Designing a minibinder for an Activator of Hsp90 ATPase homologue domain

The target is the Activator of Hsp90 ATPase homologue 1/2-like C-terminal domain-containing protein from Catenulispora.

Target sequence: MAKERQSATTATKEQTMSDLITVSVTRIVNASCDKAWRAETEPRYFEQWFGAKPGSVRADLRTGGTWSATVTPGGQEVELEGRYVEVVENRRVVMTIPNGPEMLDVAVDFTDLGDGRTEVTTSTRVAAEAKAIVEETAGGILAEVAKIAEAL

Starting binder sequence: LSELRRRLRGRELIYMILFNAIVLLIRRRADDDDDDDDDDDDEFLARYLREFREVRREIRELRRELRRQQ

Co-folded model of the target and the binder:
């Protein structure tokens, strides 16, 4: 509401974004942070846990960079695009993913456990009704990231 | 075999995205006291629901195929 604007600028108190919950999934990966980071971020590994068409991922891995990937639901190729909101090498990456008319932020944090293992946590804000589906999908993605990292 | 797993994972991600988008759209319509019953809004939601059901069907088929090959 531009200050002192007419009543046509409505300050709605209950916005849809305020009804979101944070869903986090954590996995301990038996690999160093740099290996877990590579599994998460390099296009040849990104395509695997994302389920993208092989060779289709492009990633400008920097804060403010973009990513894109091709998926093929129903045999029709669809290009998905997003941005990197934050990139801190080996520690944190936040990317956006298309979500209907909006974008979904997904944060991934990497914590060195000091013994050659990494704690990896994904976090996102979604509708409460989506909690179980998001936990299941994020869990499957983290399991794939772990499998990739542990084979490096 | 690894191609089937990749296709399944891609569909599971799309499923999650569509589910969250549909829920948010339904909640926005329910919370909006505006009397505009626009057919465009209903068509938009109907398209997402159709795509959601198609992706769910594809996931079931891919899971069956993976079980047969294991």
């Amino acid at each position: 509401m531009a200050k002192e604007r007419q009543s046509a600028t409505t300050a709605t108190k209950e916005q849809t974004m305020s009804d979101l919950i944070t869903v986090s999934v954590t996995r301990i990966v038996n690999a160093s942070c740099d290996k877990a980071w590579r599994a998460e971020t390099e296009p040849r590994y990104f395509e695997q846990w994302f389920g993208a068409k092989p060779g289709s991922v492009r990633a400008d891995l920097r804060t403010g960079g973009t990513w894109s990937a091709t998926v093929t639901p129903g045999g029709q190729e669809v290009e998905l695009e997003g941005r990197y909101v934050e990139v801190v090498e080996n520690r944190r990456v936040v990317m956006t993913i298309p979500n209907g008319p909006e974008m979904l932020d997904v944060a991934v944090d990497f914590t060195d456990l000091g013994d050659g293992r990494t704690e990896v946590t994904t976090s996102t804000r979604v509708a409460a009704e989506a909690k179980a589906i998001v936990e299941e999908t994020a869990g499957g993605i983290l399991a794939e990231v772990a499998k990739i990292a542990e084979a490096l | 075999l690894s191609e089937l797993r990749r296709r399944l994972r891609g569909r599971e991600l799309i499923y999650m995205i569509l589910f969250n988008a549909i829920v948010l759209l339904i909640r926005r319509r329910a919370d909006d006291d505006d009397d505009d019953d626009d057919d465009d809004d209903d068509e938009f939601l109907a398209r997402y629901l159709r795509e959601f059901r198609e992706v769910r069907r594809e996931i079931r088929e891919l899971r069956r195929e993976l079980r047969r090959q294991q």

Every structure and outcome here is a model's prediction, and none has been measured.

Does the binder mutation R27K improve binding to the target? Prediction: yes, an improvement. On the binder's first helix, Arg27 forms salt bridges with the target's Asp19 and Glu129. Lysine keeps the positive charge and the Glu129 bridge but gives up Asp19. Elsewhere, binder Arg9 gains contact with target Gly51, and binder Tyr48 with target Pro101, so the benefit may come from how the whole binder settles. This design becomes the template, the best so far and the basis for further mutations.

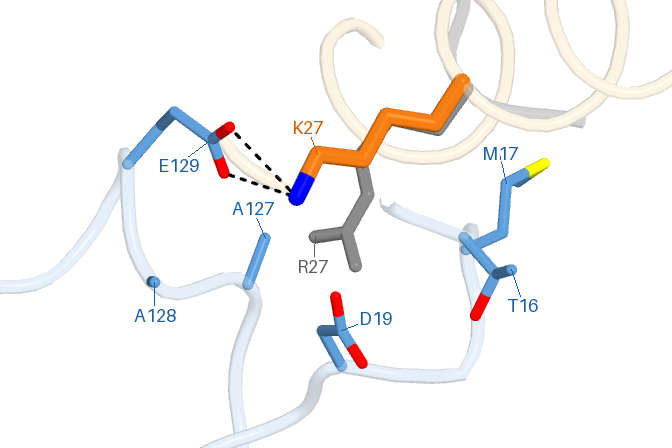
R27K near the target's Asp19 and Glu129, with the old side chain in gray, the new one in orange and target residues in blue. Throughout, dashed lines are the polar contacts of just the one model drawn; the text goes by what most predictions agree on, which may be fewer bonds.

Is the E58L variant a weaker or stronger partner for the target? Prediction: much weaker, it appears. Glu58, on the binder's second helix, rests against target Pro73 and hydrogen-bonds to the backbone of Gly74. Leucine cannot make that bond, and the variant finds no reliable placement. This exposed target loop probably needs a polar partner. The template stays.

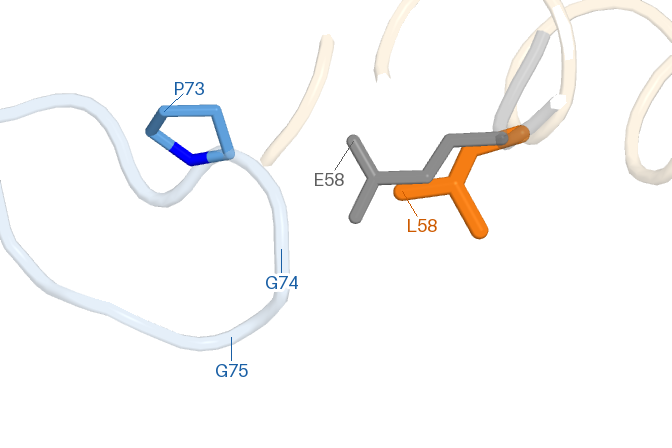
E58L, laid onto the template's pose, beside target Pro73, Gly74 and Gly75.

What effect do R9A and M16W together have on binding? Prediction: very unfavourable; binding suffers badly. In the template's first helix, Arg9 lies against target Trp49, Gly51 and Gly140, bonding to the last one's backbone, while Met16 nestles against Ile133, Val134 and Thr137. Alanine removes the long polar arm, and tryptophan may be too bulky for a site that suits flexible methionine. Either could explain why no dependable complex emerges, and neither is kept.

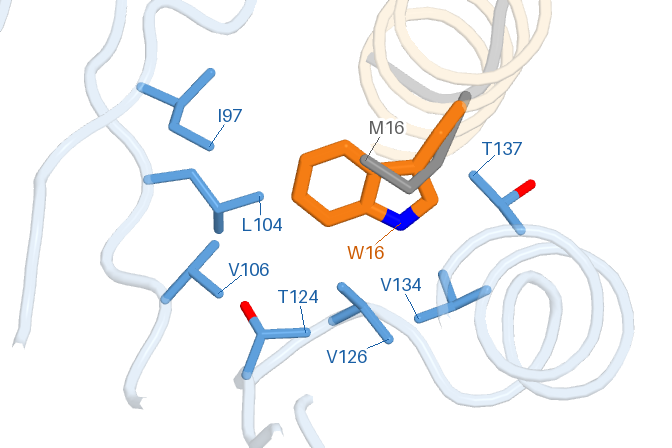
M16W among target Ile97, Leu104, Val126, Val134 and Thr137.

Is complex formation favoured or disfavoured by L24A? Prediction: strongly disfavoured. Leu24, on the first helix, touches target Ala127. With alanine there, the binder has no well-defined position on the target. The contact looks modest, but leucine's hydrophobic bulk apparently fills space that a methyl group cannot. Leu24 stays.

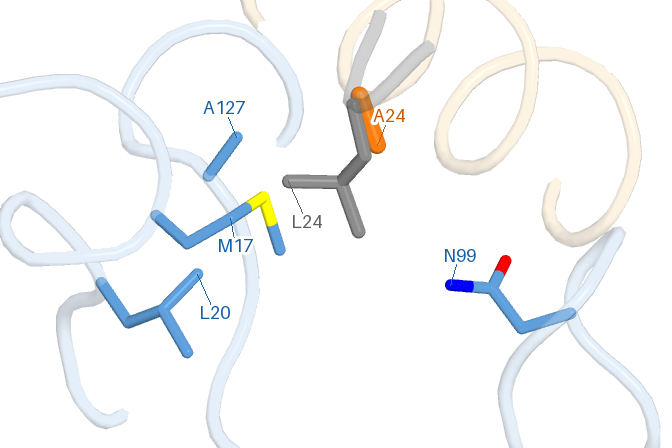
L24A near target Met17, Leu20, Asn99 and Ala127.

How does a design with A21T and R28Y compare with the template? Prediction: it probably underperforms. Both positions are on the first helix. Ala21 sits against target Asn99, and threonine adds hydrogen bonds to that residue and the Gly100 backbone. Arg28 only grazes target Glu102, whereas tyrosine leans on Thr12. These added contacts do not explain the decline. Threonine's branched side chain is less comfortable in a helix, but the two mutations cannot be judged separately, and both are dropped.

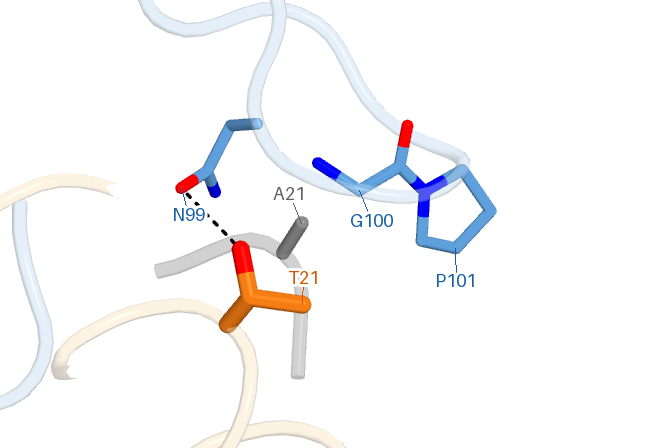
A21T beside target Asn99, Gly100 and Pro101.

Is binding lost or gained with M16L, F19L and N20S? Prediction: it declines sharply. These mutations alter the middle of the first helix. Besides Met16's hydrophobic contacts, the template has Phe19 covering target Glu129, Ala130 and Ile133, and Asn20 touching Val126 and bonding to the Ala127 backbone. Each replacement has a shorter reach, which may loosen the fit, and no convincing pose results. This design alone cannot apportion the blame, and the template is unchanged.

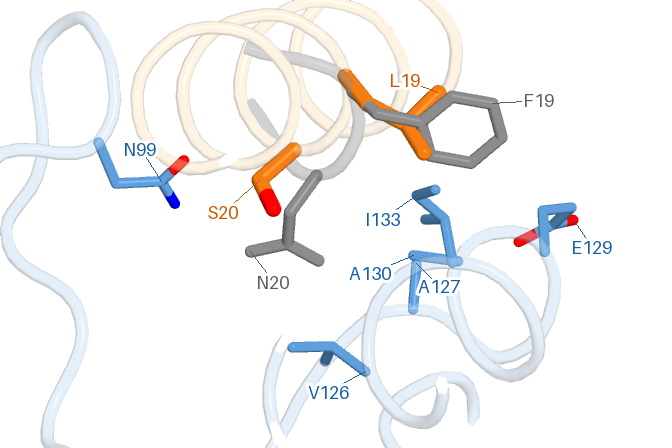
F19L and N20S facing target Val126, Ala127, Glu129, Ala130 and Ile133.

Does F19L by itself improve binding? Prediction: no, a large regression. Again the binder lacks a reliable placement, so this mutation is enough to account for the previous result. Leucine is hydrophobic too, but it probably cannot cover the target helix from Glu129 to Ile133 as a broad, flat ring does. Phe19 is retained.

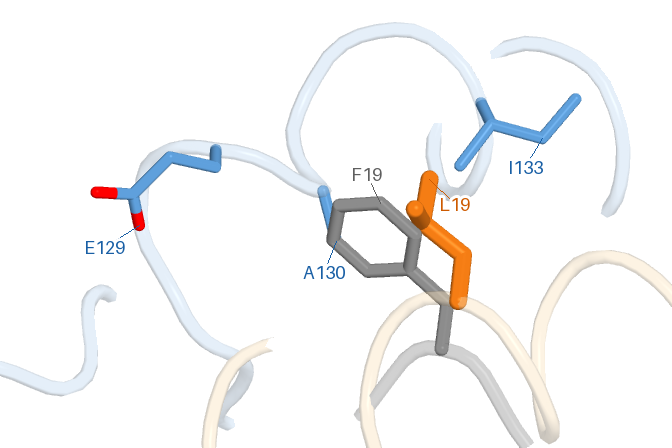
F19L against target Glu129, Ala130 and Ile133.

Is the variant with Y15F and K27N a weaker or stronger partner? Prediction: far weaker, it appears. Tyr15, on the first helix, lies against target Ile133, and phenylalanine keeps its ring without the hydroxyl. Short, neutral asparagine cannot reproduce Lys27's salt bridge to target Glu129. Losing that charge is a plausible reason for the absence of a trustworthy complex, though the hydroxyl may matter too. Neither mutation is adopted.

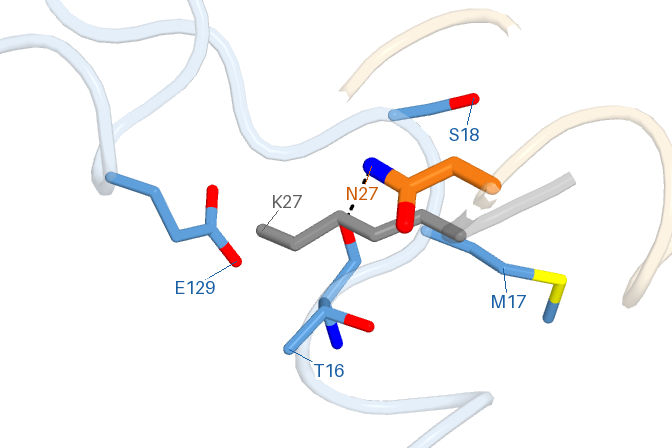
K27N near target Thr16, Met17, Ser18 and Glu129.

What do F44W and E58L together do to binding? Prediction: a very unfavourable effect. Phe44, on the second helix, has no persistent target contact in the template, while leucine at 58 again removes the bond to the target's Gly74 backbone. No settled pose appears. Since E58L does as much alone, we learn little about tryptophan beyond its failure to compensate. The template stands.

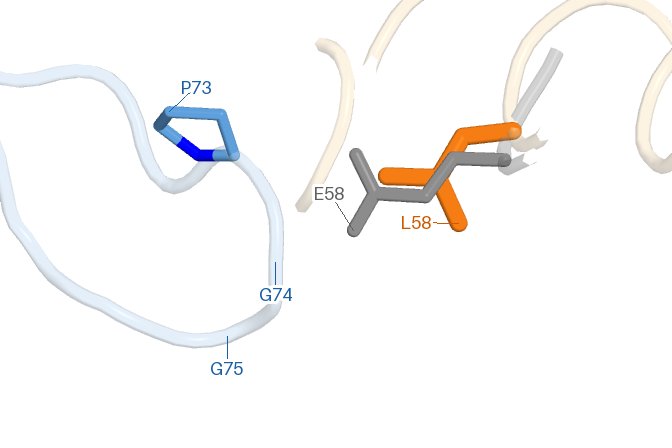
E58L in the double mutant, laid onto the template's pose, near target Pro73, Gly74 and Gly75.

Is complex formation favoured or disfavoured by R9F with F19V? Prediction: heavily disfavoured. Phenylalanine cannot supply Arg9's hydrogen bond to the target's Gly140 backbone, and valine offers the Ile133 patch even less surface than leucine did. The binder's placement becomes uncertain. Losing the ring at 19 could suffice, so the cost of R9F is unknown. Both are discarded.

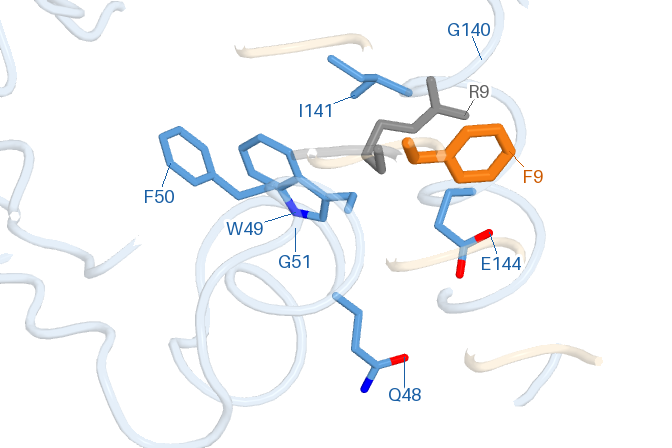
R9F near target Trp49, Gly51, Gly140 and Glu144.

How does a design with R6T, A21F and E58I measure up to the template? Prediction: it probably falls far short. Arg6, early in the first helix, touches target Gly51 and Pro54, which threonine may not reach. Phenylalanine brings a large ring where Ala21 meets target Asn99, and isoleucine, like leucine, cannot bond to the Gly74 backbone. Any of these could leave the complex as poorly defined as it is, and none is carried forward.

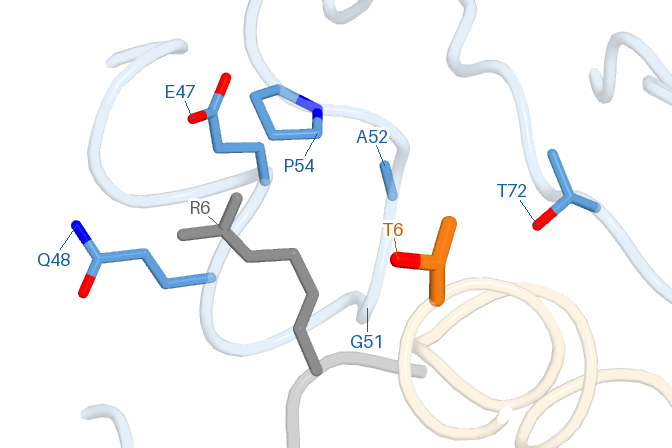
R6T, laid onto the template's pose, near target Gly51, Ala52 and Pro54.

Is binding lost or gained with L24Y? Prediction: it declines. In place of leucine's contact with target Ala127, tyrosine reaches Pro101 and Glu102, hydrogen-bonding to the latter. Binder Ala21 trades its packing on target Asn99 for a backbone hydrogen bond, and binder Asn20 loses its hold on Val126 and Ala127. The larger ring seems to buy new contacts at its neighbours' expense. With alanine apparently too small, leucine remains the best fit tried here.

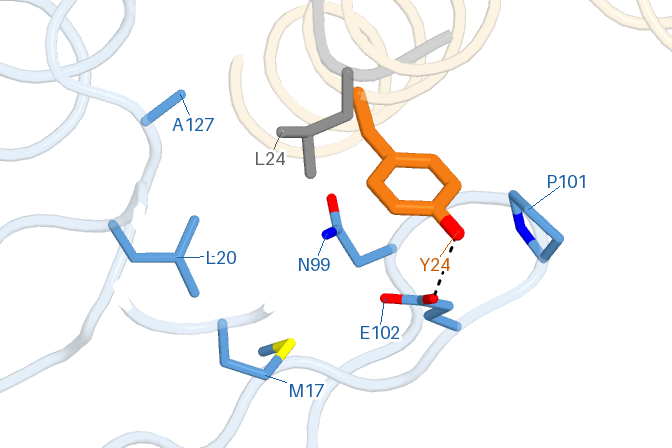
L24Y near target Pro101, Glu102 and Ala127.

Do E12R, D31R and E58N together improve binding? Prediction: yes, an improvement. Glu12 and Asp31, on the first helix, hardly reach the target. As arginines they form salt bridges, Arg12 with target Glu136 and Arg31 with target Asp19. Asn58 stays polar and bonds to the target backbone at Pro73 instead of Gly74. Binder Arg9 also shifts, leaving target Gly51 and Gly140 for the Gln48 backbone and a salt bridge with Glu144. A better charge match to this acidic surface is a likely reason, though no single mutation can claim the credit. All three enter the template.

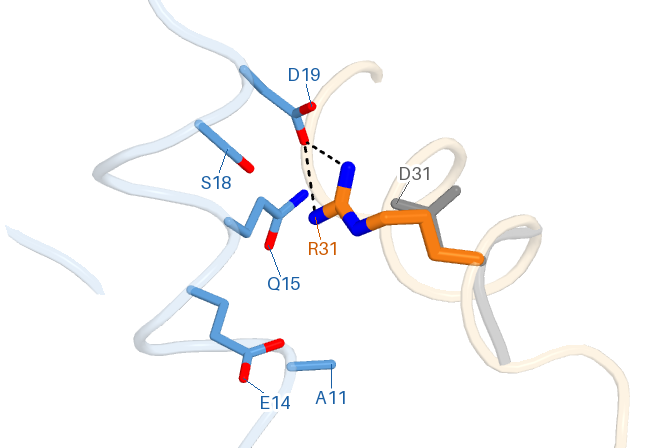
D31R near target Glu14, Gln15 and Asp19, with the old binder laid onto the new pose.

Is the variant with I17L and D37T a weaker or stronger partner? Prediction: stronger, it appears. On the first helix, Leu17 keeps isoleucine's contact with target Ile97 and its backbone hydrogen bond to Asn99, though it no longer packs against Asn99. On the second, Asp37 only brushes target Glu4, and threonine makes no lasting contact. The contacts leave the gain unexplained. Leucine's greater liking for helices could help, as could removing a negative charge. This design becomes the template.

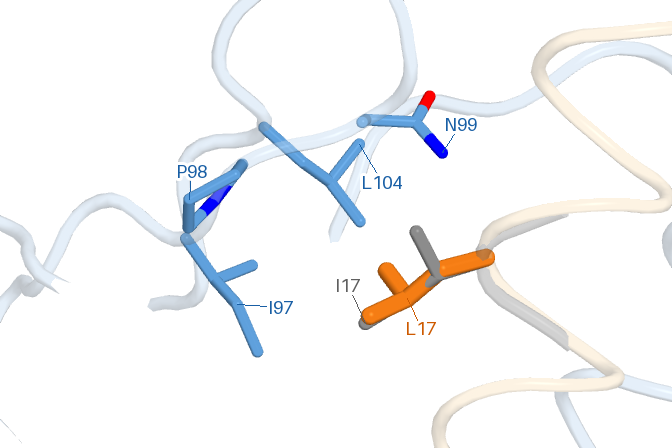
I17L among target Ile97, Pro98, Asn99 and Leu104.

What effect do L17Y, R31Y and Y48H have on binding? Prediction: strongly unfavourable. Tyr17 touches target Ile97 and Leu104, but the backbone bond to Asn99 disappears. Tyr31 lies along target Thr12, Gln15, Thr16 and Asp19, with a hydrogen bond to Asp19 replacing arginine's salt bridge. On the second helix, His48 keeps Tyr48's contact with target Gly100 but loses Pro101. Crowding at 17, lost charge at 31 and a smaller ring at 48 may each contribute. The template is kept.

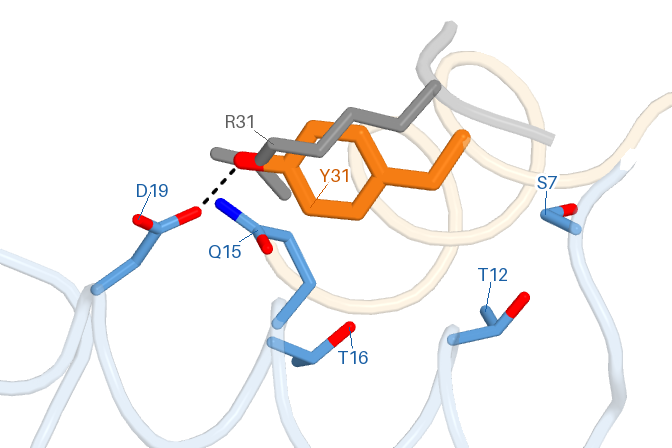
R31Y beside target Thr12, Gln15, Thr16 and Asp19.

Is complex formation favoured or disfavoured by L49T? Prediction: greatly disfavoured. Neither leucine nor threonine at this second-helix position makes sustained contact with the target. Binder Arg6 gains contacts with target Ala52 and Pro54, and binder Arg31 loses Thr12, which hardly explains so large a drop. Leu49 may support the binder's own fold in a way that smaller, polar threonine cannot. It stays in place.

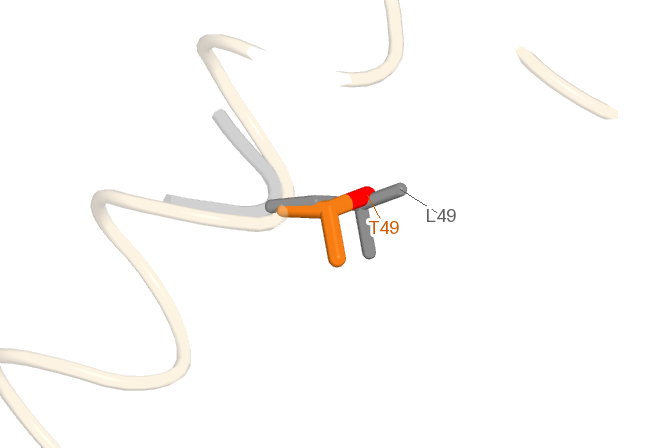
L49T, with no target residue close enough to be drawn.

How does the F44N design compare with the template? Prediction: it probably matches it. Like phenylalanine, asparagine has no regular contact with the target. Binder Arg6 and Arg31 shift just as they do with L49T, suggesting that those shifts are not behind that design's decline, and binder Lys27 now touches target Asp19. The ring at 44 seems dispensable, but replacing it brings no clear gain, so the template stays.

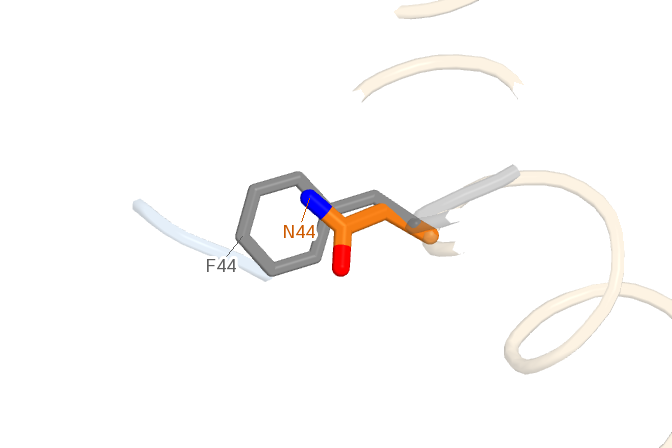
F44N, with no target residue near enough to appear.

The best design overall is therefore the template carrying E12R, I17L, R27K, D31R, D37T and E58N. It is predicted to be a far better partner than the starting binder, with a confidently modelled interface.

Final binder sequence: LSELRRRLRGRRLIYMLLFNAIVLLIKRRARDDDDDTDDDDDEFLARYLREFREVRRNIRELRRELRRQQ

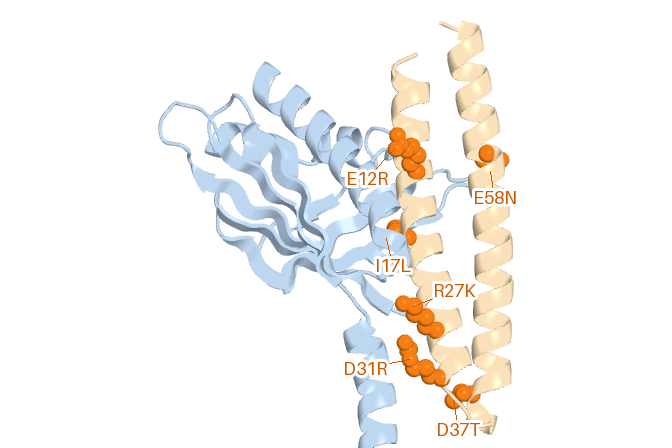
The final complex, with the target in pale blue, the binder in pale orange and side chains that differ from the start as orange spheres.

What, then, does this target want? The predictions favour a first helix with a closely fitted hydrophobic face. Binder Leu13, Ile14 and Leu17 meet target Phe50, Val71 and Ile97, while Tyr15, Met16 and Phe19 gather around target Ile133. The clearest preferences are for an aromatic ring at 19 and a medium-sized aliphatic side chain at 24. Between them, the best design keeps Asn20 bonded to target Asn99 and the Ala127 backbone, and a small alanine at 21.

Around this core, the predictions favour long, positive side chains: binder Arg9, Arg12, Lys27 and Arg31 pair with target Glu144, Glu136, Glu129 and Asp19, respectively, although much of this evidence comes from combined mutations. On the second helix they favour a hydrogen-bonding residue at 58 for the target's Pro73 and Gly74 backbone, with Tyr48 retained against Gly100 and Pro101 and leucine at 49, even though it lies away from the target. They weigh against shrinking 19 or 24, making 58 hydrophobic, and adding bulky rings to the core for the sake of extra contacts.